# Designing a minibinder for a Bacillus DUF4467 protein

The target is a DUF4467 domain-containing protein from Bacillus.

Target sequence: MRRVLGCMVISAVALMSGCSNTYDKEIDKIISLESVKIKDAKKDIDKVERDKTCIKVYEDGRLIELNYKIRKGDSVSAYYKNIKGNYKWVVDSVAKATVNLEGKPVYQENNCE

Starting binder: QKREIFLRMVRYLEERDQEELQKLMQLVEEGMEENESPEEIIRDLKDNHGFSEEAIIIIIIIILYN

Folding the sequences together gives this model.
């Protein structure tokens, strides 16, 4: 019952549904991967903050899109795909080919407008 | 039939080194902006930059579809 304690959702529906969103662990992993990537690239920020990132999940978690702003206010998009059980950064044009075929995300978080 | 072939091409690119792929896609786009024919782009990148002809062709297709 550790997840019940972590969520602290009072309603019985929340207990039956579980304590975390379906993609929470995958999203945290990908935020960590992108933070390493931008730190290595010496961008003008040194980590990606989940609560300031538009996150869209496609293909039941197989493809996750991040969109966030760097210090100058420019938007950065990054795509990660689960390939053989591991999330791997994928070039935007290649990942967008999958996005264009799938259409709408199955989950999204934060203001993606 | 076309959807399956397209998805195979996408999967092929996903399995490549993505940093090298990003450079290759940029070079192909630059060639298209300079009005080079697909044949010229393939020859230049294969002969002068050592990229796989297969990868170059698939990239051109993906760019044209997107």
């Amino acid at each position: 019952m550790r997840r019940v304690l972590g969520c602290m959702v009072i309603s019985a529906v929340a207990l039956m549904s579980g304590c975390s969103n379906t993609y929470d662990k995958e999203i945290d992993k990908i935020i960590s991967l992108e933070s390493v990537k931008i730190k290595d690239a010496k961008k003008d920020i040194d980590k990606v903050e989940r609560d300031k990132t538009c996150i869209k999940v496609y293909e039941d978690g197989r493809l996750i899109e991040l969109n966030y702003k760097i210090r100058k206010g420019d938007s950065v998009s990054a795509y990660y795909k689960n390939i053989k059980g591991n999330y791997k950064w994928v070039v935007d044009s290649v990942a967008k080919a999958t996005v264009n075929l799938e259409g709408k995300p199955v989950y999204q978080e934060n203001n993606c407008e | 039939q076309k959807r399956e072939i397209f998805l195979r091409m996408v999967r092929y690119l996903e399995e490549r080194d993505q940093e090298e792929l990003q450079k290759l896609m940029q070079l192909v786009e630059e060639g298209m902006e300079e009005n080079e024919s697909p044949e010229e782009i393939i020859r230049d990148l294969k002969d002068n930059h050592g990229f796989s002809e297969e990868a170059i062709i698939i990239i051109i297709i993906i760019i044209l579809y997107n």

Plausible as they may be, all structures and binding effects here are computed, not measured.

## 1. L13→K + I62→F

Each mutant is compared with its parent, the best design so far, initially the starting binder. Its L13, in helix 1, rests against target V94, while I62, in helix 4, grazes target S93. Would L13→K + I62→F strengthen the grip?

No, the predicted grip is far weaker, and we keep the parent. The mutant cannot be placed reliably on the target. A charge beside a hydrophobic valine could be costly, as could a bulky ring at position 62.

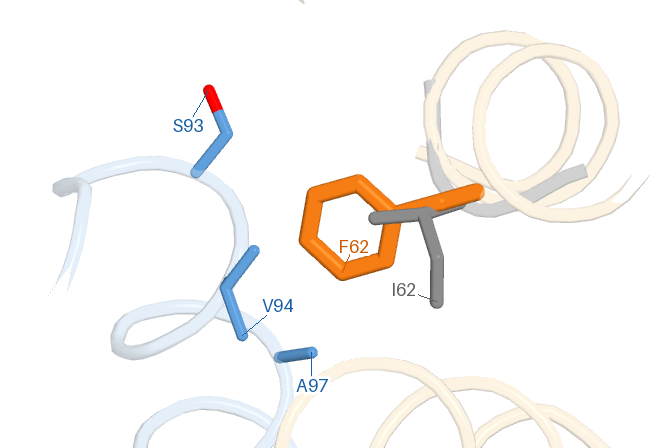
I62→F near target S93, V94 and A97, with the mutant laid onto the parent's pose (old side chain gray, new one orange, target residues blue). Here and below, any dashes link polar atoms that lie close in one sampled model; the text counts only contacts that most of the models share.

## 2. L13→I + E29→Y

Binder L13 lies against target V94, and E29, in helix 2, brushes target S93. Does L13→I + E29→Y enhance affinity, reduce it or leave it alone?

It reduces predicted affinity, so the parent stays. No dependable binding arrangement emerges. Isoleucine is hydrophobic too, but branches closer to the backbone and may suit this helix less well; the tyrosine could also be responsible.

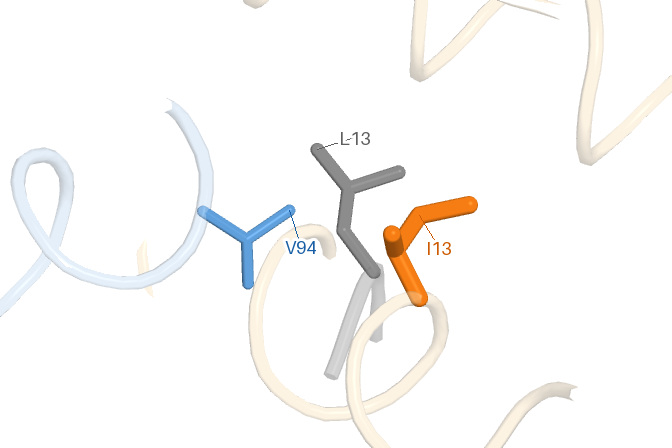
L13→I beside target V94.

## 3. E15→Q + M25→G

The binder's E15 just reaches target K88, and its M25 leans on target S93 from helix 2. What happens to binding with E15→Q + M25→G?

It is predicted to fall sharply, and neither replacement is kept. The mutant's contacts are uncertain. Glycine removes the side chain and tends to loosen helices, a plausible cause, although we cannot separate it from E15→Q.

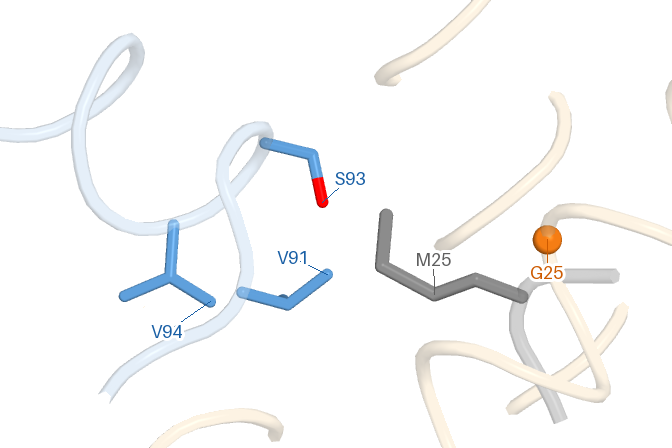
M25→G near target V91, S93 and V94.

## 4. E15→Q + L21→Y

Binder E15 skims target K88, while L21, in helix 2, makes a hydrophobic contact with target V91. After E15→Q + L21→Y, how well does the design bind?

Much less well, by prediction, and the parent stands. No trustworthy pose is found. Tyrosine may be too large and polar for the leucine's place, but this loss shares E15→Q with the previous one, so that replacement remains a suspect.

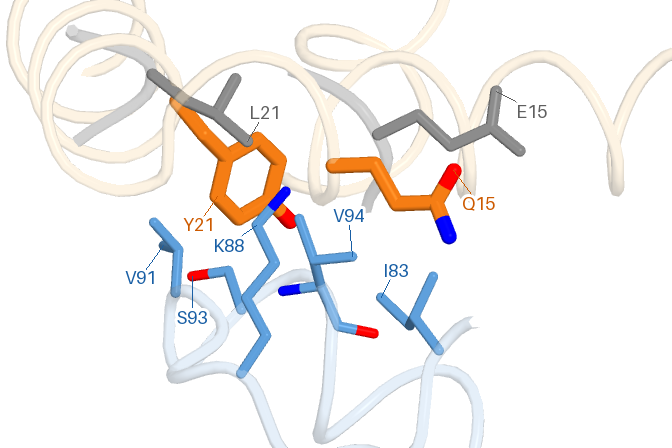
L21→Y + E15→Q laid onto the parent's pose, with target I83, K88, V91, S93 and V94.

## 5. V10→R + E19→W

From helix 1, binder V10 lightly touches target V94, A97 and T98; from helix 2, E19 grazes target K37 and W89. Would V10→R + E19→W make the binder better?

Probably not: modelled binding looks far worse, and we discard both replacements. Without a reliable pose, we can only infer that a long, charged arginine suits this largely nonpolar patch poorly, or that losing an acid near target K37 hurts.

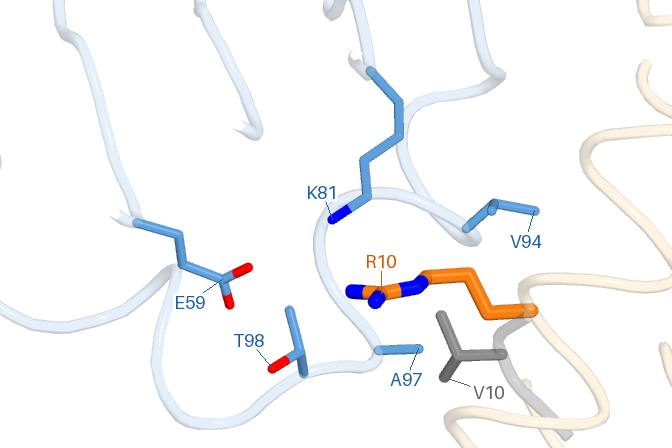
V10→R with target E59, K81, V94, A97 and T98.

## 6. M25→E + Y65→F

Binder M25 sits against target S93, whereas Y65, in helix 4, has no lasting target contact. What is your best estimate: does M25→E + Y65→F strengthen, weaken or preserve binding?

It strengthens binding, by the computed estimate, and this mutant becomes the parent. E25 hydrogen-bonds to both the backbone and side chain of target S93, and F65 settles against target N100. Binder I62 and N66 also gain close contacts with target S93 and K96, respectively. A carboxylate is a good acceptor for a serine's hydroxyl and backbone NH, which may explain the gain, though F65 could contribute too.

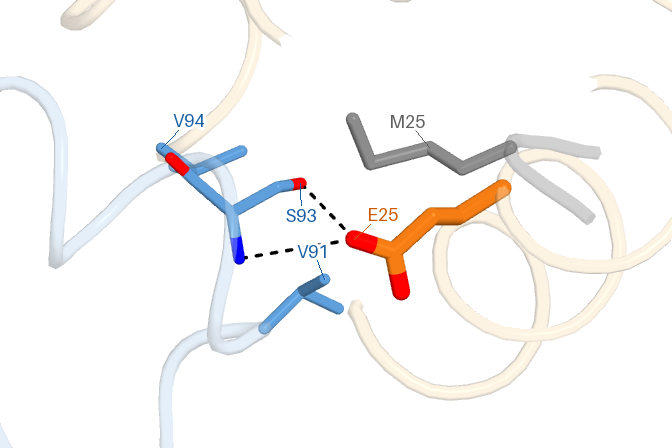
M25→E beside target V91, S93 and V94.

## 7. E14→N + L21→I

Binder E14, in helix 1, lies along target K81, forms a salt bridge with it and makes a backbone hydrogen bond to target K88. Binder L21 meets target V91. Would E14→N + L21→I tighten the hold?

No, the predicted hold is much weaker, so the parent remains. The bound arrangement is unresolved. Asparagine is shorter and cannot form a salt bridge, and isoleucine changes the shape offered to V91; either could matter.

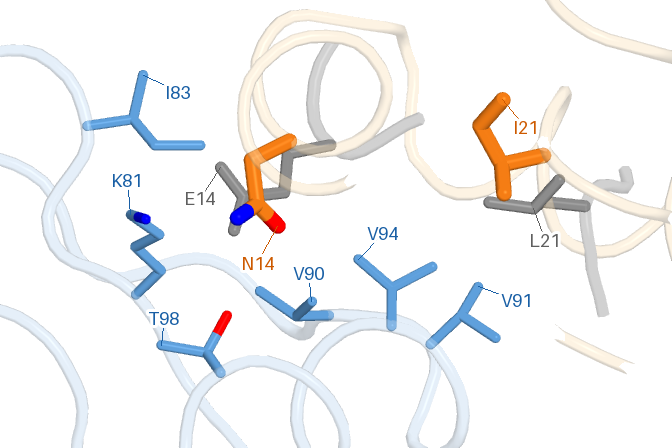
E14→N + L21→I with target K81, I83, V90, V91, V94 and T98.

## 8. E14→D + I62→T

In the parent, E14 pairs with target K81, and I62 nestles against target S93 and A97. How would you classify the effect of E14→D + I62→T on affinity: enhancing, reducing or neutral?

Strongly reducing, according to the prediction, and we set the mutant aside. It has no convincing placement. Aspartate keeps the charge but may lack the reach, while threonine gives up hydrophobic surface in helix 4.

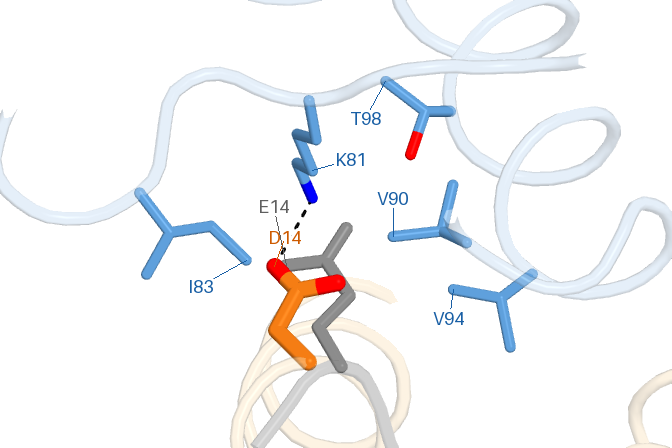
E14→D near target K81, I83, V90, V94 and T98.

## 9. E14→R + I62→M

Again, binder E14 bridges to target K81, and binder I62 contacts target S93 and A97. Where does binding go with E14→R + I62→M?

It is expected to go far down, leaving the parent in place. The new contacts cannot be read with confidence. Arginine would put a positive charge beside a lysine, so repulsion is a reasonable guess, with the flexible methionine another possible cost.

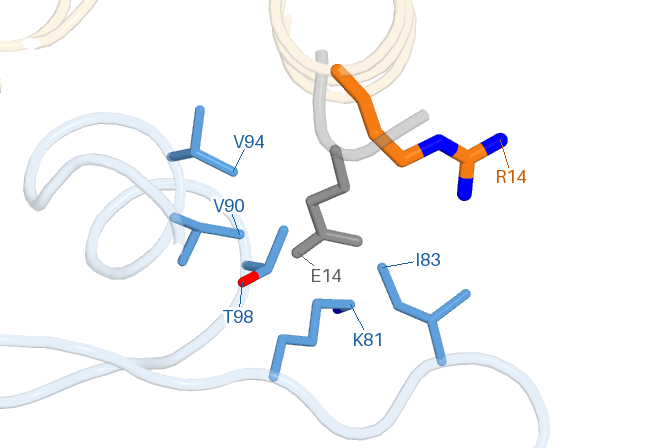
E14→R near target K81, I83, V90, V94 and T98.

## 10. V10→I + Q22→K

Binder V10 only brushes target V94, A97 and T98, and Q22, in helix 2, rests on target W89. How well does the design bind after V10→I + Q22→K?

Better than before, by prediction, and both replacements pass into the new parent. I10 fits against target A97, and K22 keeps the W89 contact. Elsewhere, binder E19 gains a salt bridge to target K37, and binder E25 closes against target V91. Isoleucine's extra carbon plausibly fills a small gap, but its effect is not isolated from the lysine's.

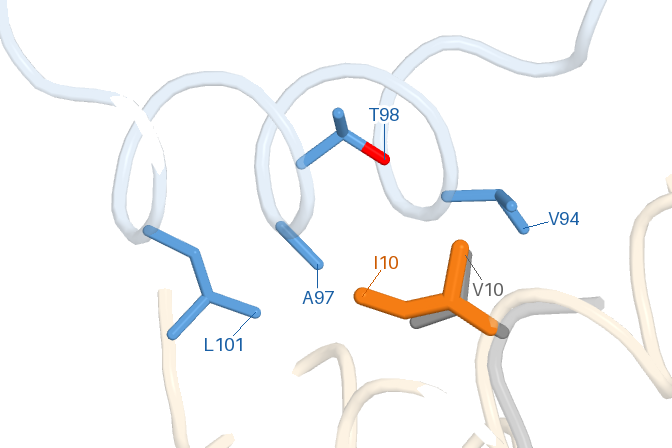
V10→I with target V94, A97, T98 and L101.

## 11. E14→L + I63→T

Binder E14 holds target K81 through close contact and a salt bridge, while I63, in helix 4, skims target S93. Would E14→L + I63→T improve the binder?

Probably not; predicted binding is far poorer, and we keep the parent. L14 contacts target K81, V90 and V94, but the salt bridge is gone. T63 makes no stable target contact, and binder Q18 loses its packing with target V91. Hydrophobic contact seems a poor substitute for the charge pair, although threonine may share the blame.

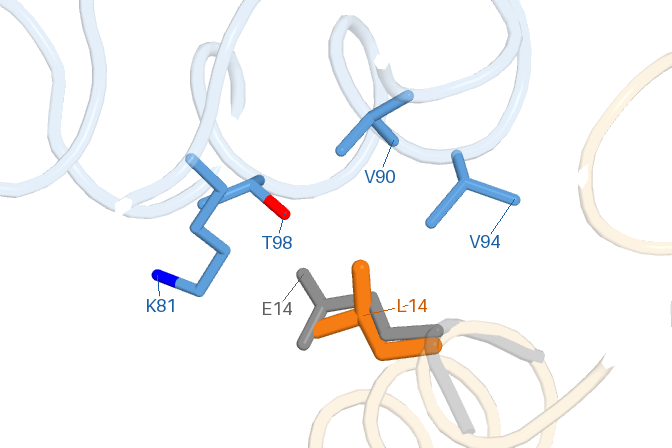
E14→L with target K81, V90, V94 and T98.

## 12. R3→W + I63→T

Early in helix 1, binder R3 forms a salt bridge with target E102 and hydrogen-bonds to the backbone of target L101. Binder I63 grazes target S93. Would R3→W + I63→T give a firmer grip?

No, the modelled grip weakens greatly, and neither replacement is kept. Neither new residue steadily touches the target. Binder L7 and E25 lose their packing with target L101 and V91, respectively, and binder N66 loses its hydrogen bond to target N100. Arginine may anchor this end of the interface, but I63→T has now accompanied two large losses.

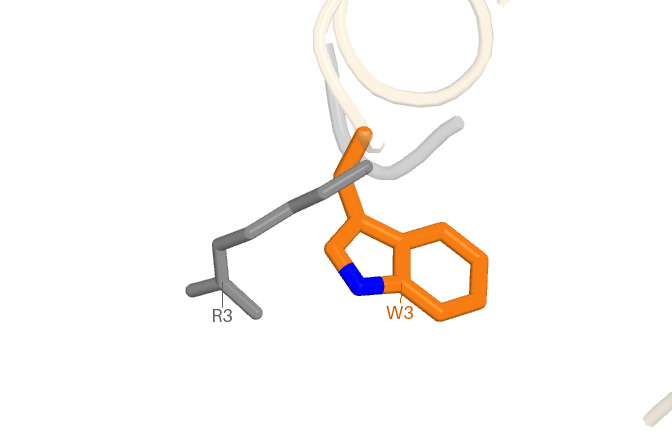
R3→W with the parent laid onto the mutant's pose and no target residue close enough to draw.

## 13. I10→T + E25→Q

Binder I10 meets target A97, while E25 lies against target V91 and hydrogen-bonds to target S93. Is I10→T + E25→Q favorable, unfavorable or neutral for affinity?

Very unfavorable for predicted affinity, so the parent stays. T10 only grazes target V94 and A97. Q25 still contacts S93, bonds to its side chain and backbone, and adds a hydrogen bond to target D92. Binder K22 gains a salt bridge to D92, and binder F65 reaches target L101. These gains do not explain the result; perhaps lost hydrophobic bulk at position 10 or lost charge at 25 outweighs them.

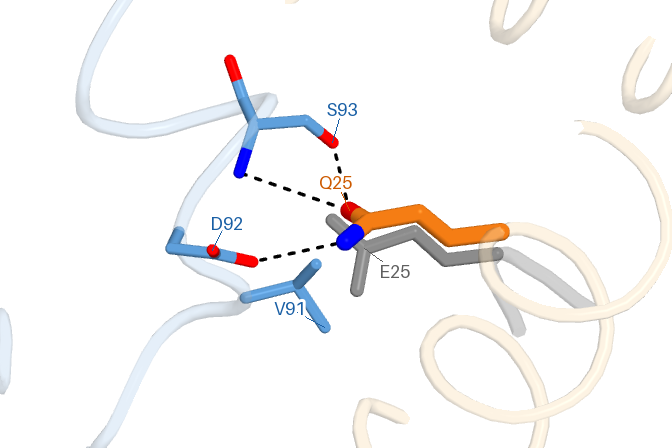
E25→Q beside target V91, D92 and S93.

## 14. I59→M + I63→V

In binder helix 4, I59 lightly touches target S93 and V94, and I63 just reaches S93. What does I59→M + I63→V do to binding?

Predicted binding stays about where it is, and we retain the parent. M59 and V63 make the same glancing contacts as their predecessors, suggesting that these peripheral positions tolerate modest hydrophobic exchanges.

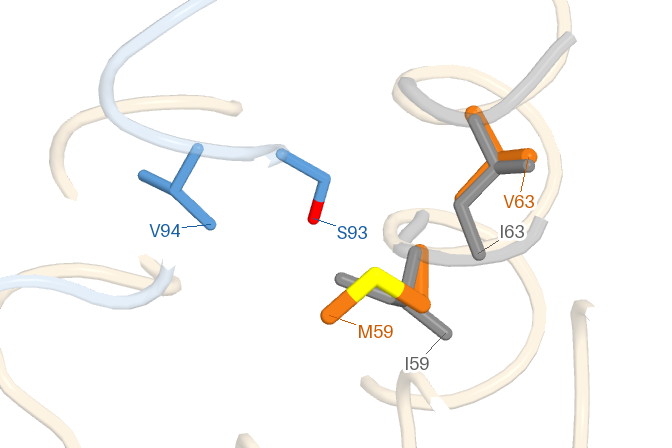
I59→M + I63→V near target S93 and V94.

## 15. I10→A + E25→V

The parent's I10 fits against target A97, and its E25 contacts target V91 and hydrogen-bonds to target S93. After I10→A + E25→V, how well does the binder hold on?

Far less well, in the computed comparison, and the parent stands. A10 scarcely reaches target V94 and A97, and V25 merely brushes V91 and S93. Both side chains are shorter, and valine's cannot accept hydrogen bonds, so two contact points probably weaken together.

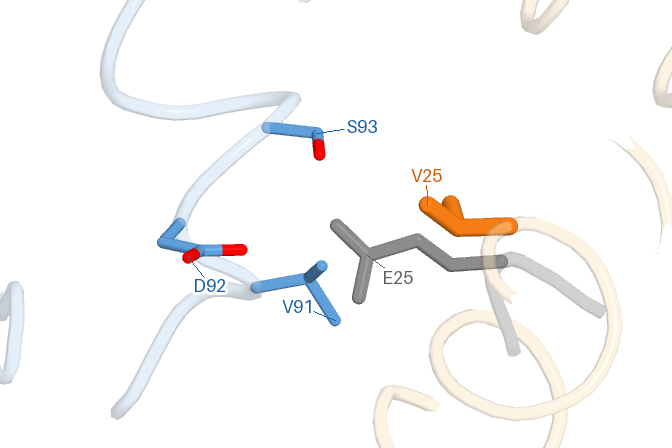
E25→V beside target V91, D92 and S93.

## 16. L7→F + L13→V

Two leucines in binder helix 1, L7 and L13, rest against target L101 and V94, respectively. Would L7→F + L13→V make a better binder?

Probably not; predicted binding is worse, and we drop the pair. Both positions keep their partners, and binder E14 and I62 gain contact with V94, but binder E25 loses its packing with target V91. The contacts offer no clear explanation. As in mutant 2, branching near the backbone at position 13 may be unhelpful.

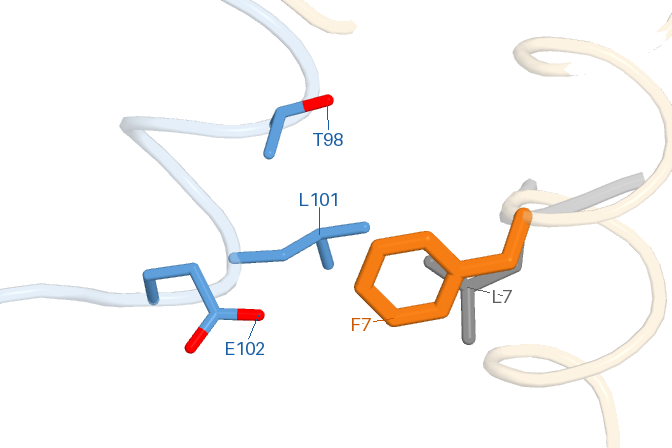
L7→F with target T98, L101 and E102.

## 17. F6→V + I59→M

Binder F6, in helix 1, leans on target L101, and binder I59 skims target S93 and V94. Would you expect F6→V + I59→M to strengthen, weaken or preserve binding?

It is predicted to strengthen binding, giving us a new parent. V6 still meets L101, and M59 only grazes S93. Binder R3 and F65 now also press against L101, and binder E14 against V94. The smaller valine may let its neighbors approach more closely. Since I59→M also appears in a neutral mutant, F6→V is the likelier contributor, though neither is tested alone.

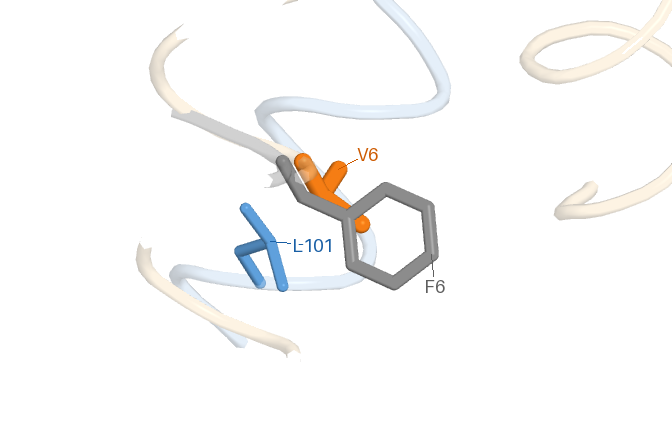
F6→V beside target L101.

## 18. L7→R + S52→P

Binder L7 contacts target L101, while S52, in a binder loop, has no persistent target partner. Would L7→R + S52→P strengthen the grip?

No, predicted binding stays roughly level, and we keep the parent. R7 forms a salt bridge with target E102 in place of the L101 contact, and P52 finds no steady partner either. One interaction may simply compensate for the other.

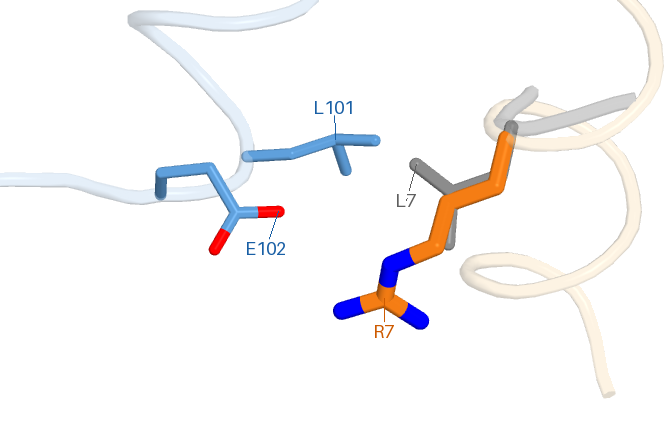
L7→R with target L101 and E102.

## What does this target want from a binder?

The best design is mutant 17, predicted to bind far better than the start. It carries F6→V + V10→I + Q22→K + M25→E + I59→M + Y65→F.

Final binder: QKREIVLRMIRYLEERDQEELKKLEQLVEEGMEENESPEEIIRDLKDNHGFSEEAIIIMIIIILFN

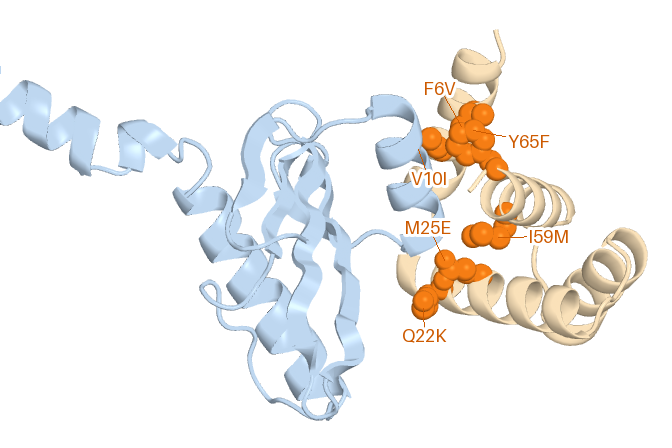
The final complex, with the target pale blue, the binder pale orange and side chains that differ from the start as orange spheres.

The predictions favor carefully sized hydrophobic side chains facing the target's helical V94, A97 and L101: valine at binder position 6, isoleucine at 10 and leucine at 13. They also favor keeping binder L21 against target V91, I62 against target S93 and A97, and F65 against target A97, N100 and L101.

Around these, they favor specific polar partners. Binder E14 pairs with target K81, R3 with target E102 and E19 with target K37, while E25 hydrogen-bonds to target S93 and K22 rests on target W89. Binder Q18 and N66 bond to the target's backbone, though neither is ever varied. There appears to be latitude at binder positions 7 (leucine or arginine), 52 (serine or proline), 59 (isoleucine or methionine) and 63 (isoleucine or valine).

The predictions disfavor mutants that replace binder R3, L13, E14, L21, E25 or I62, even conservatively, that put a tiny, polar or charged residue at 10, or that carry Q15 or T63. Because the replacements come in pairs, each preference is an inference. Together they suggest that matching shape, reach and charge matters more here than simply adding contacts.